# Antibody Fv swaps against a Rhodococcus transcriptional regulator

The target is a transcriptional regulator from Rhodococcus: MSADSDLPRHPLLGLDDVVHQKTRLAILTLLGDGIEVDFSFLRSTLGLTDGNLGRHLEILATAGYIAVRKSYNGRRVLSWVRITESGRLALAAEANALRALLHPFTAPLTPGGEQHPD

Starting Fv, numbered sequentially along each chain: VH: EVQLVESGGGLVQPGGSLRLSCAASGFIFSLYPMHWVRQAPGKGLEWVASINLQDGKIYYADSVKGRFTISADTSKNTAYLQMNSLRAEDTAVYYCARSSSSKYYYGLLPYWGQGTLVTVSS VL: DIQMTQSPSSLSASVGDRVTITCRASQSISDDLAWYQQKPGKAPKLLIYSADRLRSGVPSRFSGSRSGTDFTLTISSLQPEDFATYYCQQTYSYPLTFGQGTKVEIK

Computed backbone of the complex, before any changes:
């Protein structure tokens, strides 16, 4: 690993704004298996409107983190969503940044003591 | 991220019982069907049982129906396989596996645990 | 029940070879077929789903195809890390069933 460019900074500075948004993070987590899922599954699982989900998918696709393909089931168009290699890496990077951010607050409490960042 | 850890395997005599556990982490447990797949030494993969926590449906291989029971405890993020009336042919490594949360892929197995060995012999 | 018949049972190949493994379903399963790689002492790893969809993160030298009830896994240029046993699995209906496996040995 290269030297100082890869050293952790404050965890908030390591967060990817595209990935960190709660809805888009949830979408990527559901896609993290590396398996494509359909639009209606994402919408129902996350409790979103069609427009809201559609907007977030456009943002993720523009960033190159997902790919969308269409198929037909009778008269209905099905949109299928999968995570790309870039999206997998971005999700992994977000998870690492969040782990670093949250580490001091996940340490067990000592009896009668204070919570301390470790 | 996604982790499945089996435990509870061991040596047991024919006719005995054993309960396997699959501790899950790194995902919302109730969204995903859970499965048990076994592999006898030097042999191929054989599906054993499945439970879908969203709709409560449970399925068993014919070879284990009436002897094995799959269950889950969502408060512990743990799936179980209760194995009764064990036979020598049940000797295998038992894997737990998690499918996709999409109904199109309930039979697809992107994540597997490390396996736990069950040996049924006198 | 749907039987999955894999061939060959084993094969030996050199690094760089194109390797082809086939799997036949005893009845129509649509595209609901997966391919797994298993190395000794390890759990299977999903490579291909829906007959020809590459799981994100799997190397692009792996590919799948379907002709009717015949399914093919292809490794376009075999690498040393591809020494493993490969299984097909139908994901169409319960009971879920696997092929018997194909052991790929690298010389």
């Amino acid at each position: 690993m290269s030297a100082d460019s890869d050293l952790p900074r404050h965890p908030l500075l390591g967060l990817d704004d595209v990935v960190h948004q709660k809805t888009r993070l949830a979408i990527l987590t559901l896609l993290g298996d590396g398996i494509e899922v359909d639009f209606s599954f994402l919408r129902s699982t996350l409790g979103l409107t069609d427009g809201n989900l559609g907007r977030h998918l456009e943002i993720l696709a523009t960033a190159g983190y997902i790919a969308v393909r269409k198929s037909y089931n009778g008269r209905r168009v099905l949109s299928w969503v999968r995570i790309t290699e870039s999206g997998r890496l971005a999700l992994a990077a977000e998870a690492n940044a969040l782990r670093a951010l949250l580490h001091p607050f996940t340490a067990p409490l000592t009896p009668g003591g204070e919570q301390h960042p470790d | 991220e996604v982790q499945l850890v089996e435990s509870g395997g061991g040596l047991v005599q024919p006719g005995g019982s054993l309960r396997l556990s699959c501790a899950a982490s790194g995902f919302i447990f109730s969204l995903y069907p859970m499965h048990w797949v076994r592999q006898a030494p030097g042999k191929g993969l054989e599906w054993v049982a499945s439970i879908n926590l969203q709709d409560g449906k449970i399925y068993y291989a014919d070879s284990v129906k009436g002897r094995f029971t799959i269950s889950a405890d969502t408060s512990k993020n743990t799936a179980y396989l209760q194995m009764n009336s064990l036979r020598a042919e049940d000797t295998a490594v038992y894997y737990c596996a998690r499918s996709s949360s999409s109904k199109y892929y309930y039979g697809l197995l992107p994540y597997w645990g490390q396996g736990t060995l069950v040996t049924v012999s006198s | 029940d749907i039987q999955m018949t894999q061939s060959p049972s084993s094969l030996s190949a050199s690094v760089g070879d194109r390797v082809t493994i086939t799997c036949r379903a005893s009845q129509s399963i649509s595209d609901d077929l997966a391919w797994y790689q298993q190395k000794p002492g390890k759990a299977p790893k999903l490579l291909i789903y829906s007959a020809d969809r590459l799981r994100s993160g799997v190397p692009s030298r792996f590919s799948g195809s379907r002709s009717g009830t015949d399914f093919t896994l292809t490794i376009s240029s075999l690498q040393p890390e591809d020494f493993a046993t490969y299984y097909c699995q139908q994901t169409y209906s319960y009971p879920l069933t696997f092929g018997q496996g194909t052991k790929v040995e690298i010389k």

All structures and binding outcomes here are computed predictions, and none is an experimental measurement.

## CDR-H3 and CDR-L2 along the target's Asp33 loop

Could VH Y111E + VL R53S cost the binder some of its grip on the target?

Prediction: Yes, the grip loosens, and the starting design remains the reference, the best design so far. VH Tyr111 hydrogen-bonds to the target's Gly32 backbone and rests on Asp33, whereas glutamate only grazes that like-charged aspartate. VL Ser53 gives up arginine's salt bridge to target Glu36 and finds no steady partner. Either loss could matter.

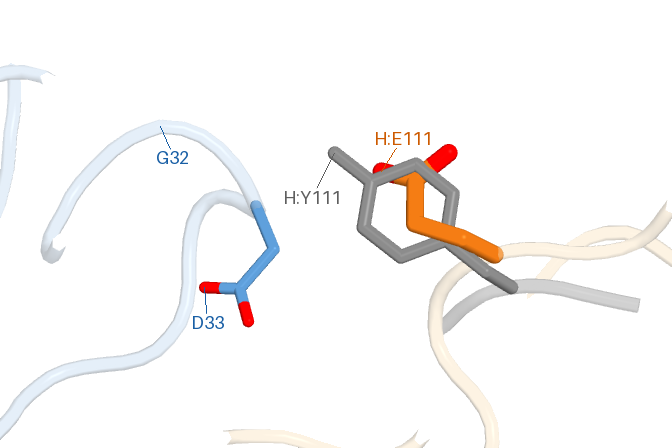
VH Y111E beside target Gly32 and Asp33, with the old side chain gray, the new one orange and target residues blue. Only one of the repeated predictions is pictured each time, with dashes for its possible hydrogen bonds; the discussion ignores those that don't recur across predictions.

How does VH R98E + VH S101A + VL R55Y rate: helps, hurts, or neutral?

Prediction: It hurts badly. In the reference, VH Arg98 forms a salt bridge with target Asp33, VL Arg55 hydrogen-bonds to that residue's backbone, and VH Ser101 touches target Phe41. The variant cannot be placed reliably, so its contacts are unknown. Removing two positive charges and adding a negative one plausibly suits this acidic loop poorly.

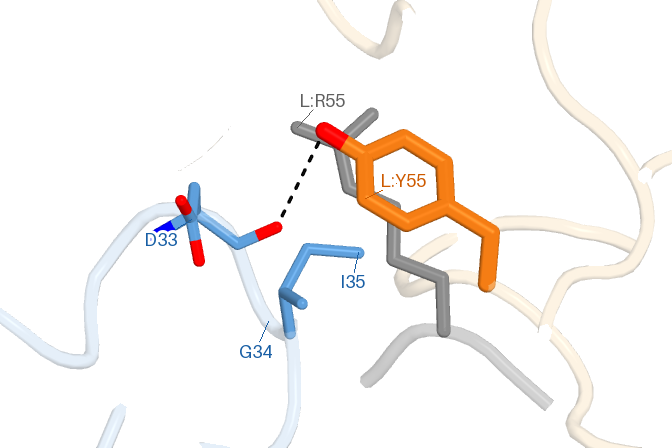
VL R55Y with target Asp33, Gly34 and Ile35.

Does VH S100N + VH S102R + VL S56F improve binding, or is it a liability?

Prediction: It improves binding greatly and becomes the reference. Both VH serines hardly reach the target. Now VH Asn100 hydrogen-bonds to target Asp33, while VH Arg102 lies against target Val37, Phe41 and Trp80 and pairs its charge with Asp38. VL Phe56 keeps the backbone bond to target Gly34 and trades serine's bond to the Ile83 backbone for packing against Thr84, Glu85 and Arg88. Longer side chains seem to reach unused surface, though no swap can take sole credit.

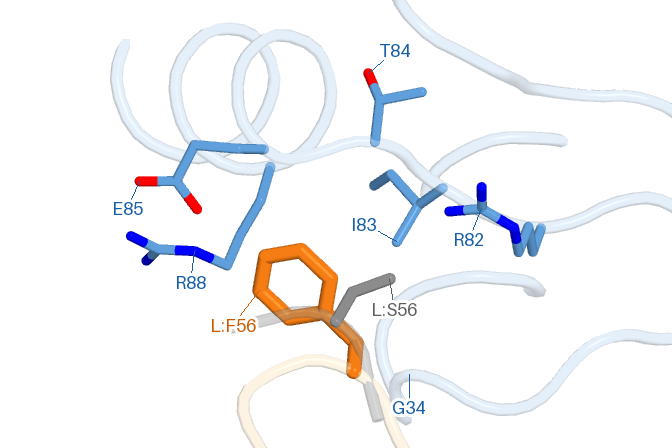
VL S56F with target Gly34, Ile83, Thr84, Glu85 and Arg88.

Would you expect VL R55F + VL F56I to hold the target more firmly than the reference does?

Prediction: No, less firmly. VL Phe55 lies against target Gly34 and Ile35, but its ring cannot donate arginine's hydrogen bond to the Asp33 backbone. VL Ile56 still touches target Gly34 and Arg88, without the backbone bond to Gly34. Nonpolar contact apparently fails to replace these bonds.

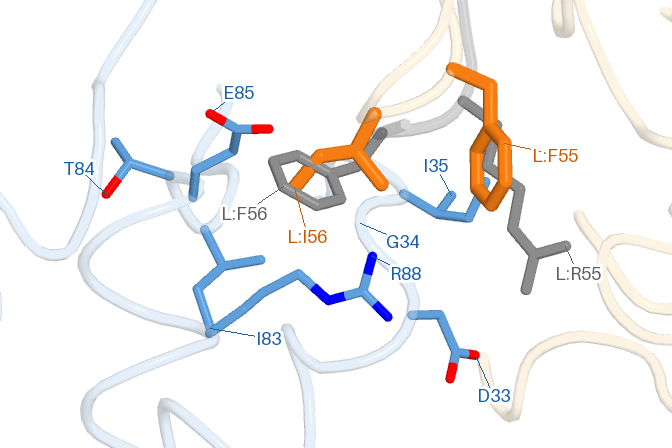
VL R55F + VL F56I with target Asp33, Gly34, Ile35 and Arg88.

## The middle of CDR-H3 and VL position 53

Could VH S101I + VH R102V + VL R53Y weaken the binder's grip?

Prediction: Yes, the grip loosens sharply. VH Ile101 gains packing against target Leu30 and Phe41, and VL Tyr53 replaces a like-charge encounter with target Arg69 by a hydrogen bond. However, VH Val102 keeps only target Val37 and Phe41, losing Trp80 and the Asp38 salt bridge. That loss may outweigh the gains.

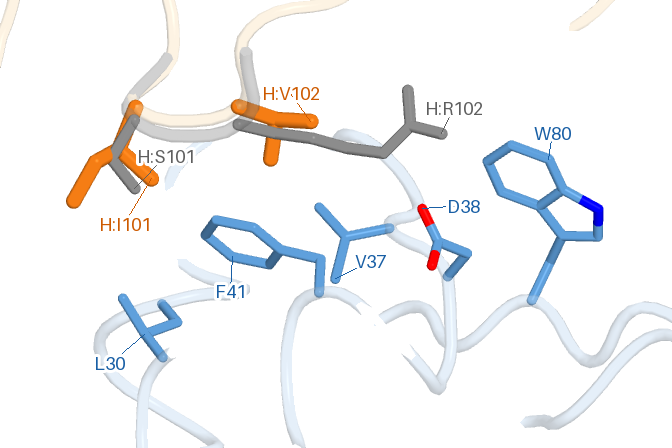
VH S101I + VH R102V with target Leu30, Val37, Asp38, Phe41 and Trp80.

Is VH Y105H + VL R53Y helpful, harmful, or neutral?

Prediction: Very harmful. In the reference, VH Tyr105 covers target Ile35 and hydrogen-bonds to the Glu36 backbone, while VL Arg53 lies by target Arg69. The shorter histidine may be unable to do both of tyrosine's jobs, but the modelled complex is too uncertain to show this.

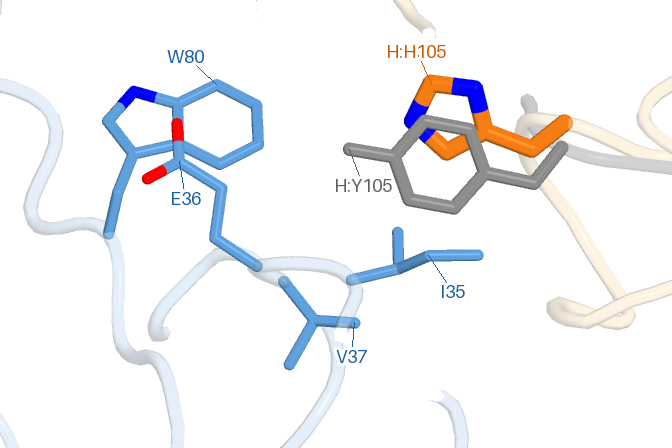
VH Y105H laid onto the reference's pose, with target Ile35, Glu36, Val37 and Trp80.

Is VH R102W + VH Y105F + VL R53D an improvement or a liability?

Prediction: It's a major liability. No dependable binding arrangement emerges, leaving only chemistry as a guide. VH Trp102 lacks the charge that pairs with target Asp38, and VH Phe105 has no hydroxyl to offer the target's Glu36 backbone. VL Asp53 also brings negative charge toward an acidic loop.

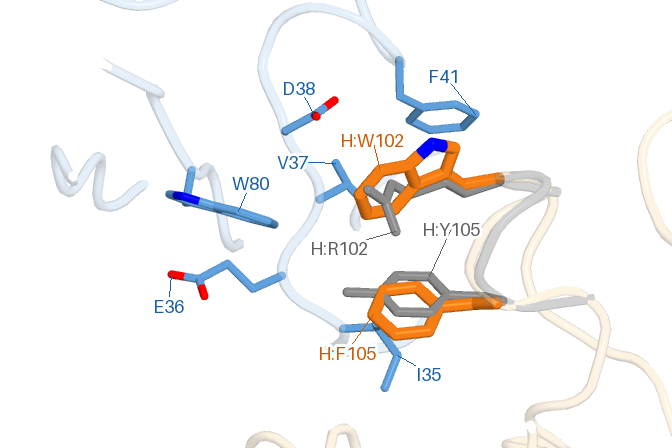
VH R102W + VH Y105F with target Ile35, Glu36, Asp38, Phe41 and Trp80.

Do you think VH N100P + VH S101V leaves the target bound more firmly than the reference does?

Prediction: No, far less firmly. VH Pro100 cannot make asparagine's hydrogen bond to target Asp33. VH Val101 adds packing against target Leu30 and Phe41, but neighbouring VH Arg102 loses target Val37 and Trp80. Proline's restricted backbone or valine's branching may distort CDR-H3.

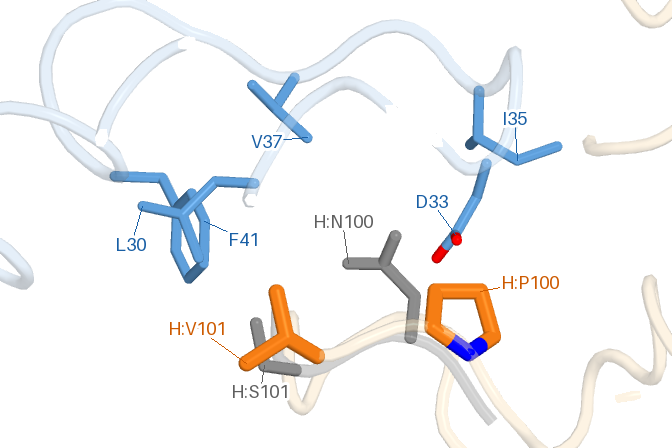
VH N100P + VH S101V with target Leu30, Asp33, Ile35 and Phe41.

Might VH R102Y + VH Y105F cost the binder some of its hold?

Prediction: Yes, much of it. VH Tyr102 still meets target Val37 and Phe41, but loses Trp80 and offers Asp38 a hydrogen bond in place of a salt bridge. VH Phe105 stays on target Ile35 without bonding to the Glu36 backbone. Since much of the packing survives, the missing charge and hydroxyl are likely causes.

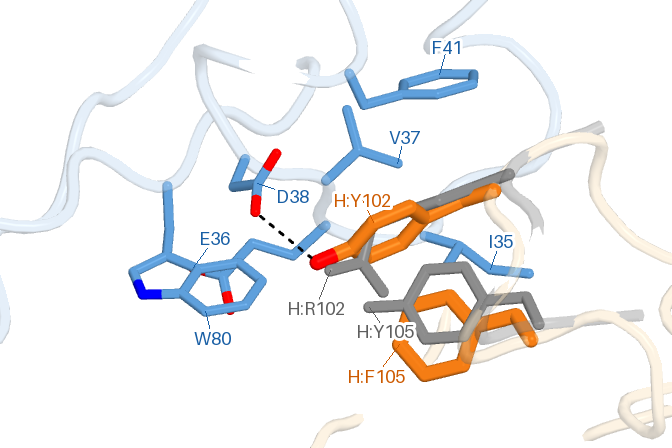
VH R102Y + VH Y105F with target Ile35, Glu36, Val37, Asp38 and Phe41.

## VH position 101 and the contacts around target Ile35

How would you rate VH S101A + VH P110V: helps, hurts, or neutral?

Prediction: It helps, and this variant becomes the reference. VH Ala101 settles against target Phe41, which serine only brushes. VH Val110 keeps proline's contact with target Ile35 and adds Asp33. Small nonpolar side chains may give a closer fit here, although the two contributions cannot be separated.

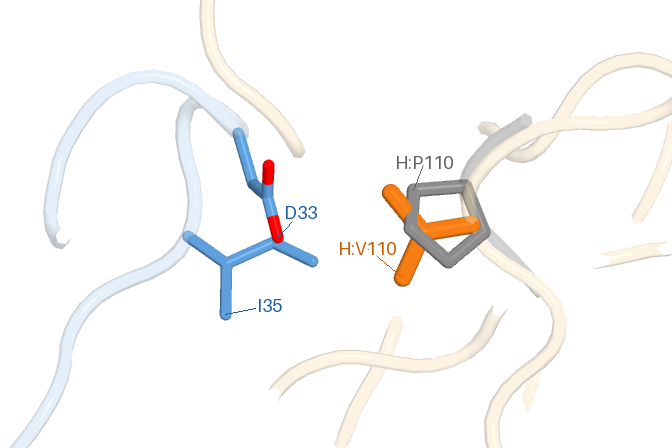
VH P110V with target Asp33 and Ile35.

Does VH A101V + VL R55E strengthen binding, or is it a liability?

Prediction: It's a serious liability. VH Val101 touches target Phe41 as alanine does. VL Glu55, however, loses arginine's bond to the target's Asp33 backbone, while VL Phe56 comes away from target Gly34 and VH Val110 from target Ile35. Repulsion between the new glutamate and the acidic loop could explain this wider disruption.

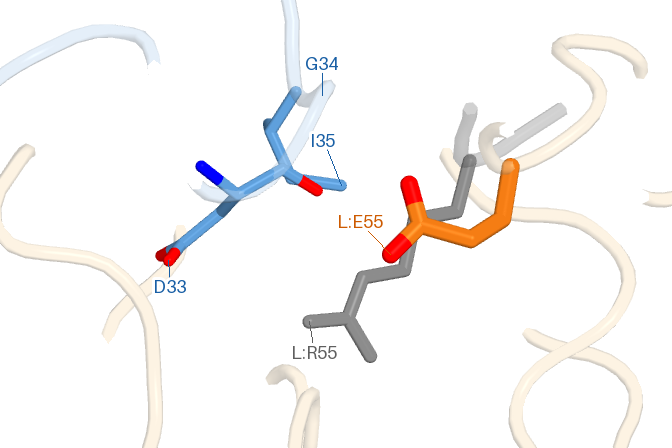
VL R55E with target Asp33, Gly34 and Ile35.

Would VH A101M + VL R53Y hold the target more firmly than the reference does?

Prediction: No, less firmly. VH Met101 adds bulk but no partner beyond target Phe41. In this reference, VL Arg53 forms a salt bridge with target Glu36 despite lying near the positive Arg69. Tyrosine touches both target residues and hydrogen-bonds to Arg69, which may not repay the lost charge pair.

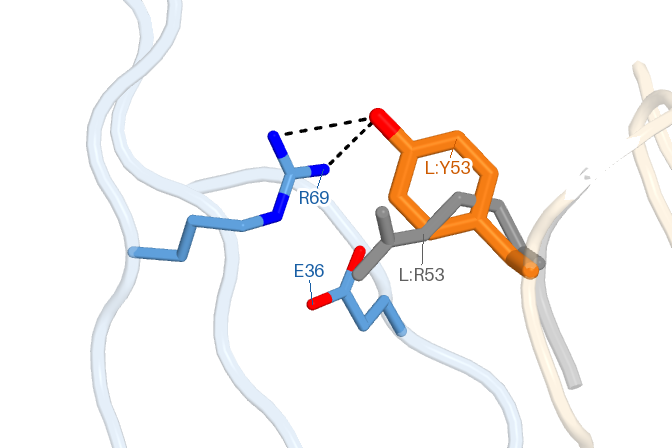
VL R53Y with target Glu36 and Arg69.

## Around target Gly34 and the base of CDR-H3

Could VH S99A + VL D32N + VL F56S loosen the binder's grip?

Prediction: No, the grip stays about as before, and the reference is kept. VH Ala99 only grazes target Asp33, and VL position 32 has no steady contact either way. VL Ser56 keeps the backbone bond to target Gly34, exchanging the ring's packing on Thr84, Glu85 and Arg88 for a hydrogen bond to the Ile83 backbone. This suggests that the ring is dispensable, and that the earlier large gain owes more to VH Asn100 and Arg102.

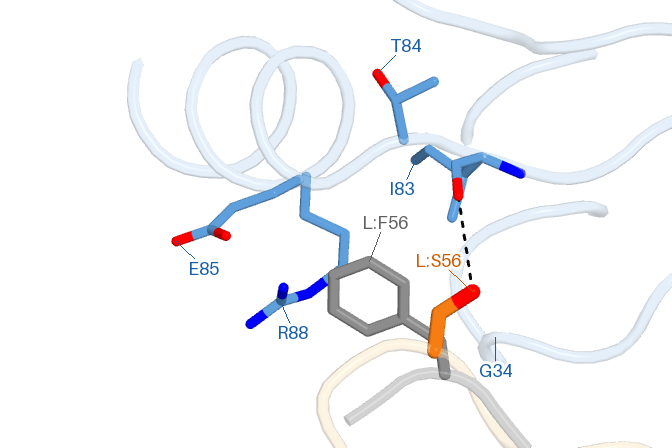
VL F56S with target Gly34, Ile83, Thr84, Glu85 and Arg88.

Does VH Y32L + VH R98H help, hurt, or make no difference?

Prediction: It hurts greatly. Neither new side chain makes steady contact with the target. VH Tyr32 only skims target Leu30 and Asp33 to begin with, so the likelier cause is losing the salt bridge from VH Arg98 to target Asp33. Histidine is shorter and mostly uncharged at neutral pH.

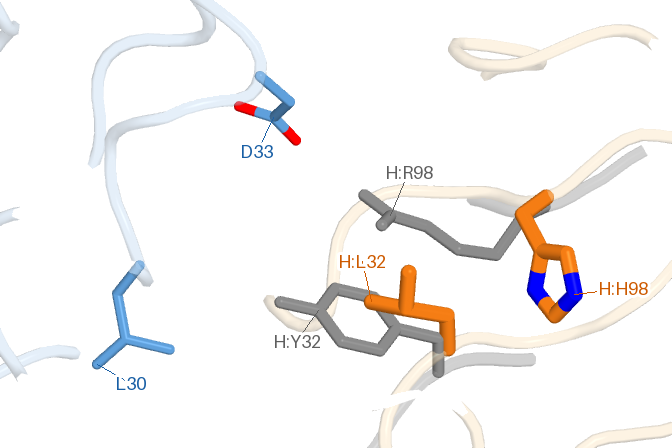
VH Y32L + VH R98H with target Leu30 and Asp33.

Does VH N100D + VH Y111G improve binding, or set it back?

Prediction: It's a large setback. VH Asp100 resembles asparagine in shape but loses the hydrogen bond to target Asp33, probably because the two acids repel. VH Gly111 removes the ring that rests on that same residue. VH Tyr105 also loses its hold on target Ile35 and Glu36, suggesting that CDR-H3 shifts.

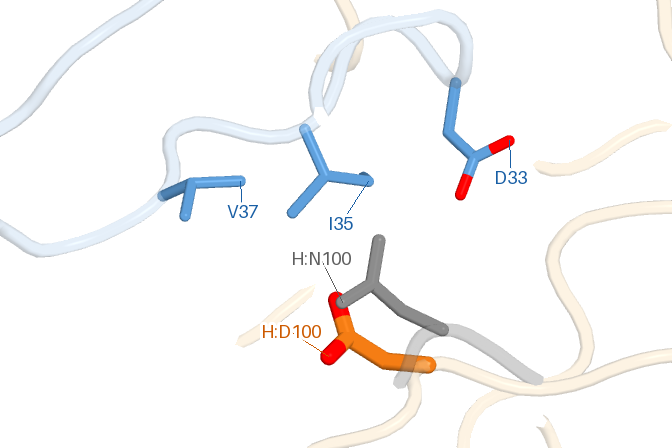
VH N100D with target Asp33, Ile35 and Val37.

## The surface around target Glu36 and Asp38

In your view, does VH R102V + VH Y111L bind the target more firmly than the reference does?

Prediction: No, less firmly. VH Val102 retains target Val37 and Phe41 but forfeits Trp80 and the Asp38 salt bridge, and VH Leu111 loses tyrosine's contact with target Asp33. VH Tyr104 picks up contacts with target Asp38 and Trp80, apparently without making up the difference.

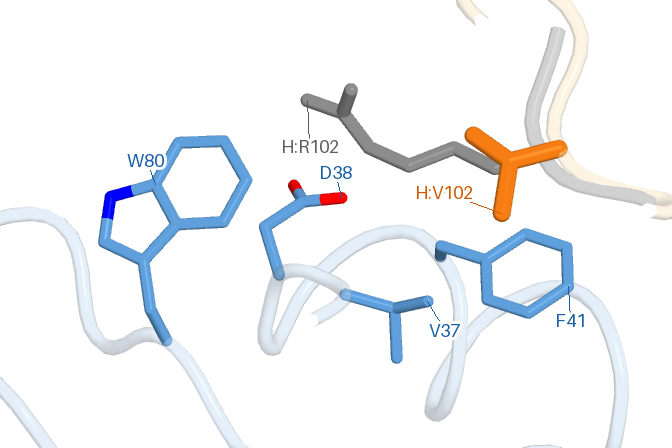
VH R102V with target Val37, Asp38, Phe41 and Trp80.

Could VH Y105V + VL R53Q cost the binder some of its grip?

Prediction: Yes, the grip weakens severely. Valine lacks the reach and hydroxyl of VH Tyr105, which bonds to the target's Glu36 backbone. Glutamine lacks the charge that pairs VL Arg53 with the same residue's side chain. Losing both is a plausible cause, but the variant's position on the target is too uncertain to confirm it.

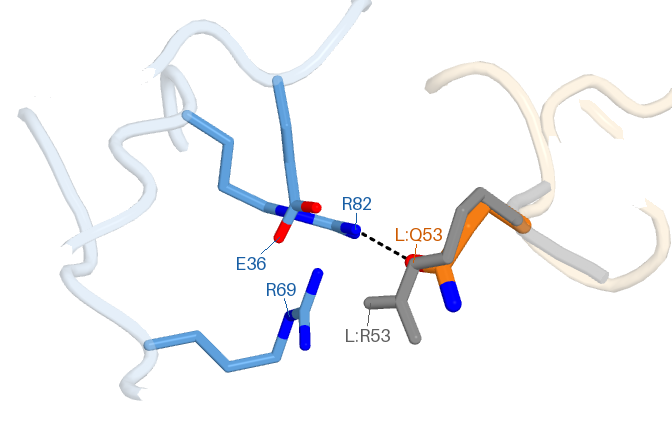
VL R53Q with target Glu36, Arg69 and Arg82.

## The whole interface

The best design carries VH S100N + VH S101A + VH S102R + VH P110V + VL S56F. It is predicted to bind far better than the starting Fv, with a confidently modelled interface.

Final sequence: VH: EVQLVESGGGLVQPGGSLRLSCAASGFIFSLYPMHWVRQAPGKGLEWVASINLQDGKIYYADSVKGRFTISADTSKNTAYLQMNSLRAEDTAVYYCARSNARKYYYGLLVYWGQGTLVTVSS VL: DIQMTQSPSSLSASVGDRVTITCRASQSISDDLAWYQQKPGKAPKLLIYSADRLRFGVPSRFSGSRSGTDFTLTISSLQPEDFATYYCQQTYSYPLTFGQGTKVEIK

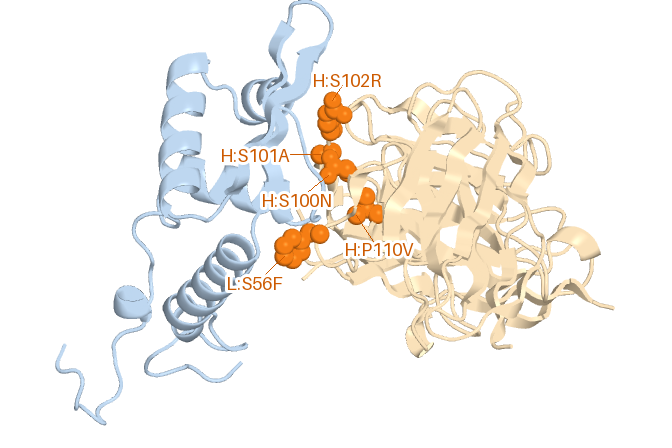
The final complex, with the target pale blue, the binder pale orange and side chains that differ from the start as orange spheres.

The predictions favor a binder that meets the target's acidic loop, Asp33 to Asp38, with positive charges and hydrogen-bond donors. VH Arg98 and Asn100 engage target Asp33, and VL Arg53 pairs with target Glu36. VH Arg102 reaches target Asp38 while lying across Val37, Phe41 and Trp80. The loop's backbone takes hydrogen bonds from VH Tyr105, VL Tyr49 and VL Arg55.

Around these anchors, the predictions favor compact nonpolar side chains at VH 101 and 110, namely alanine and valine, and keeping tyrosine at VH 111. VL 56 appears to accept phenylalanine or serine, both of which can keep the backbone bond to target Gly34.

Because the swaps come in groups, advice on single positions is an inference. The computed outcomes argue against new acidic residues facing the loop, proline at VH 100, extra bulk at VH 101, and trading a salt bridge or backbone hydrogen bond for packing alone.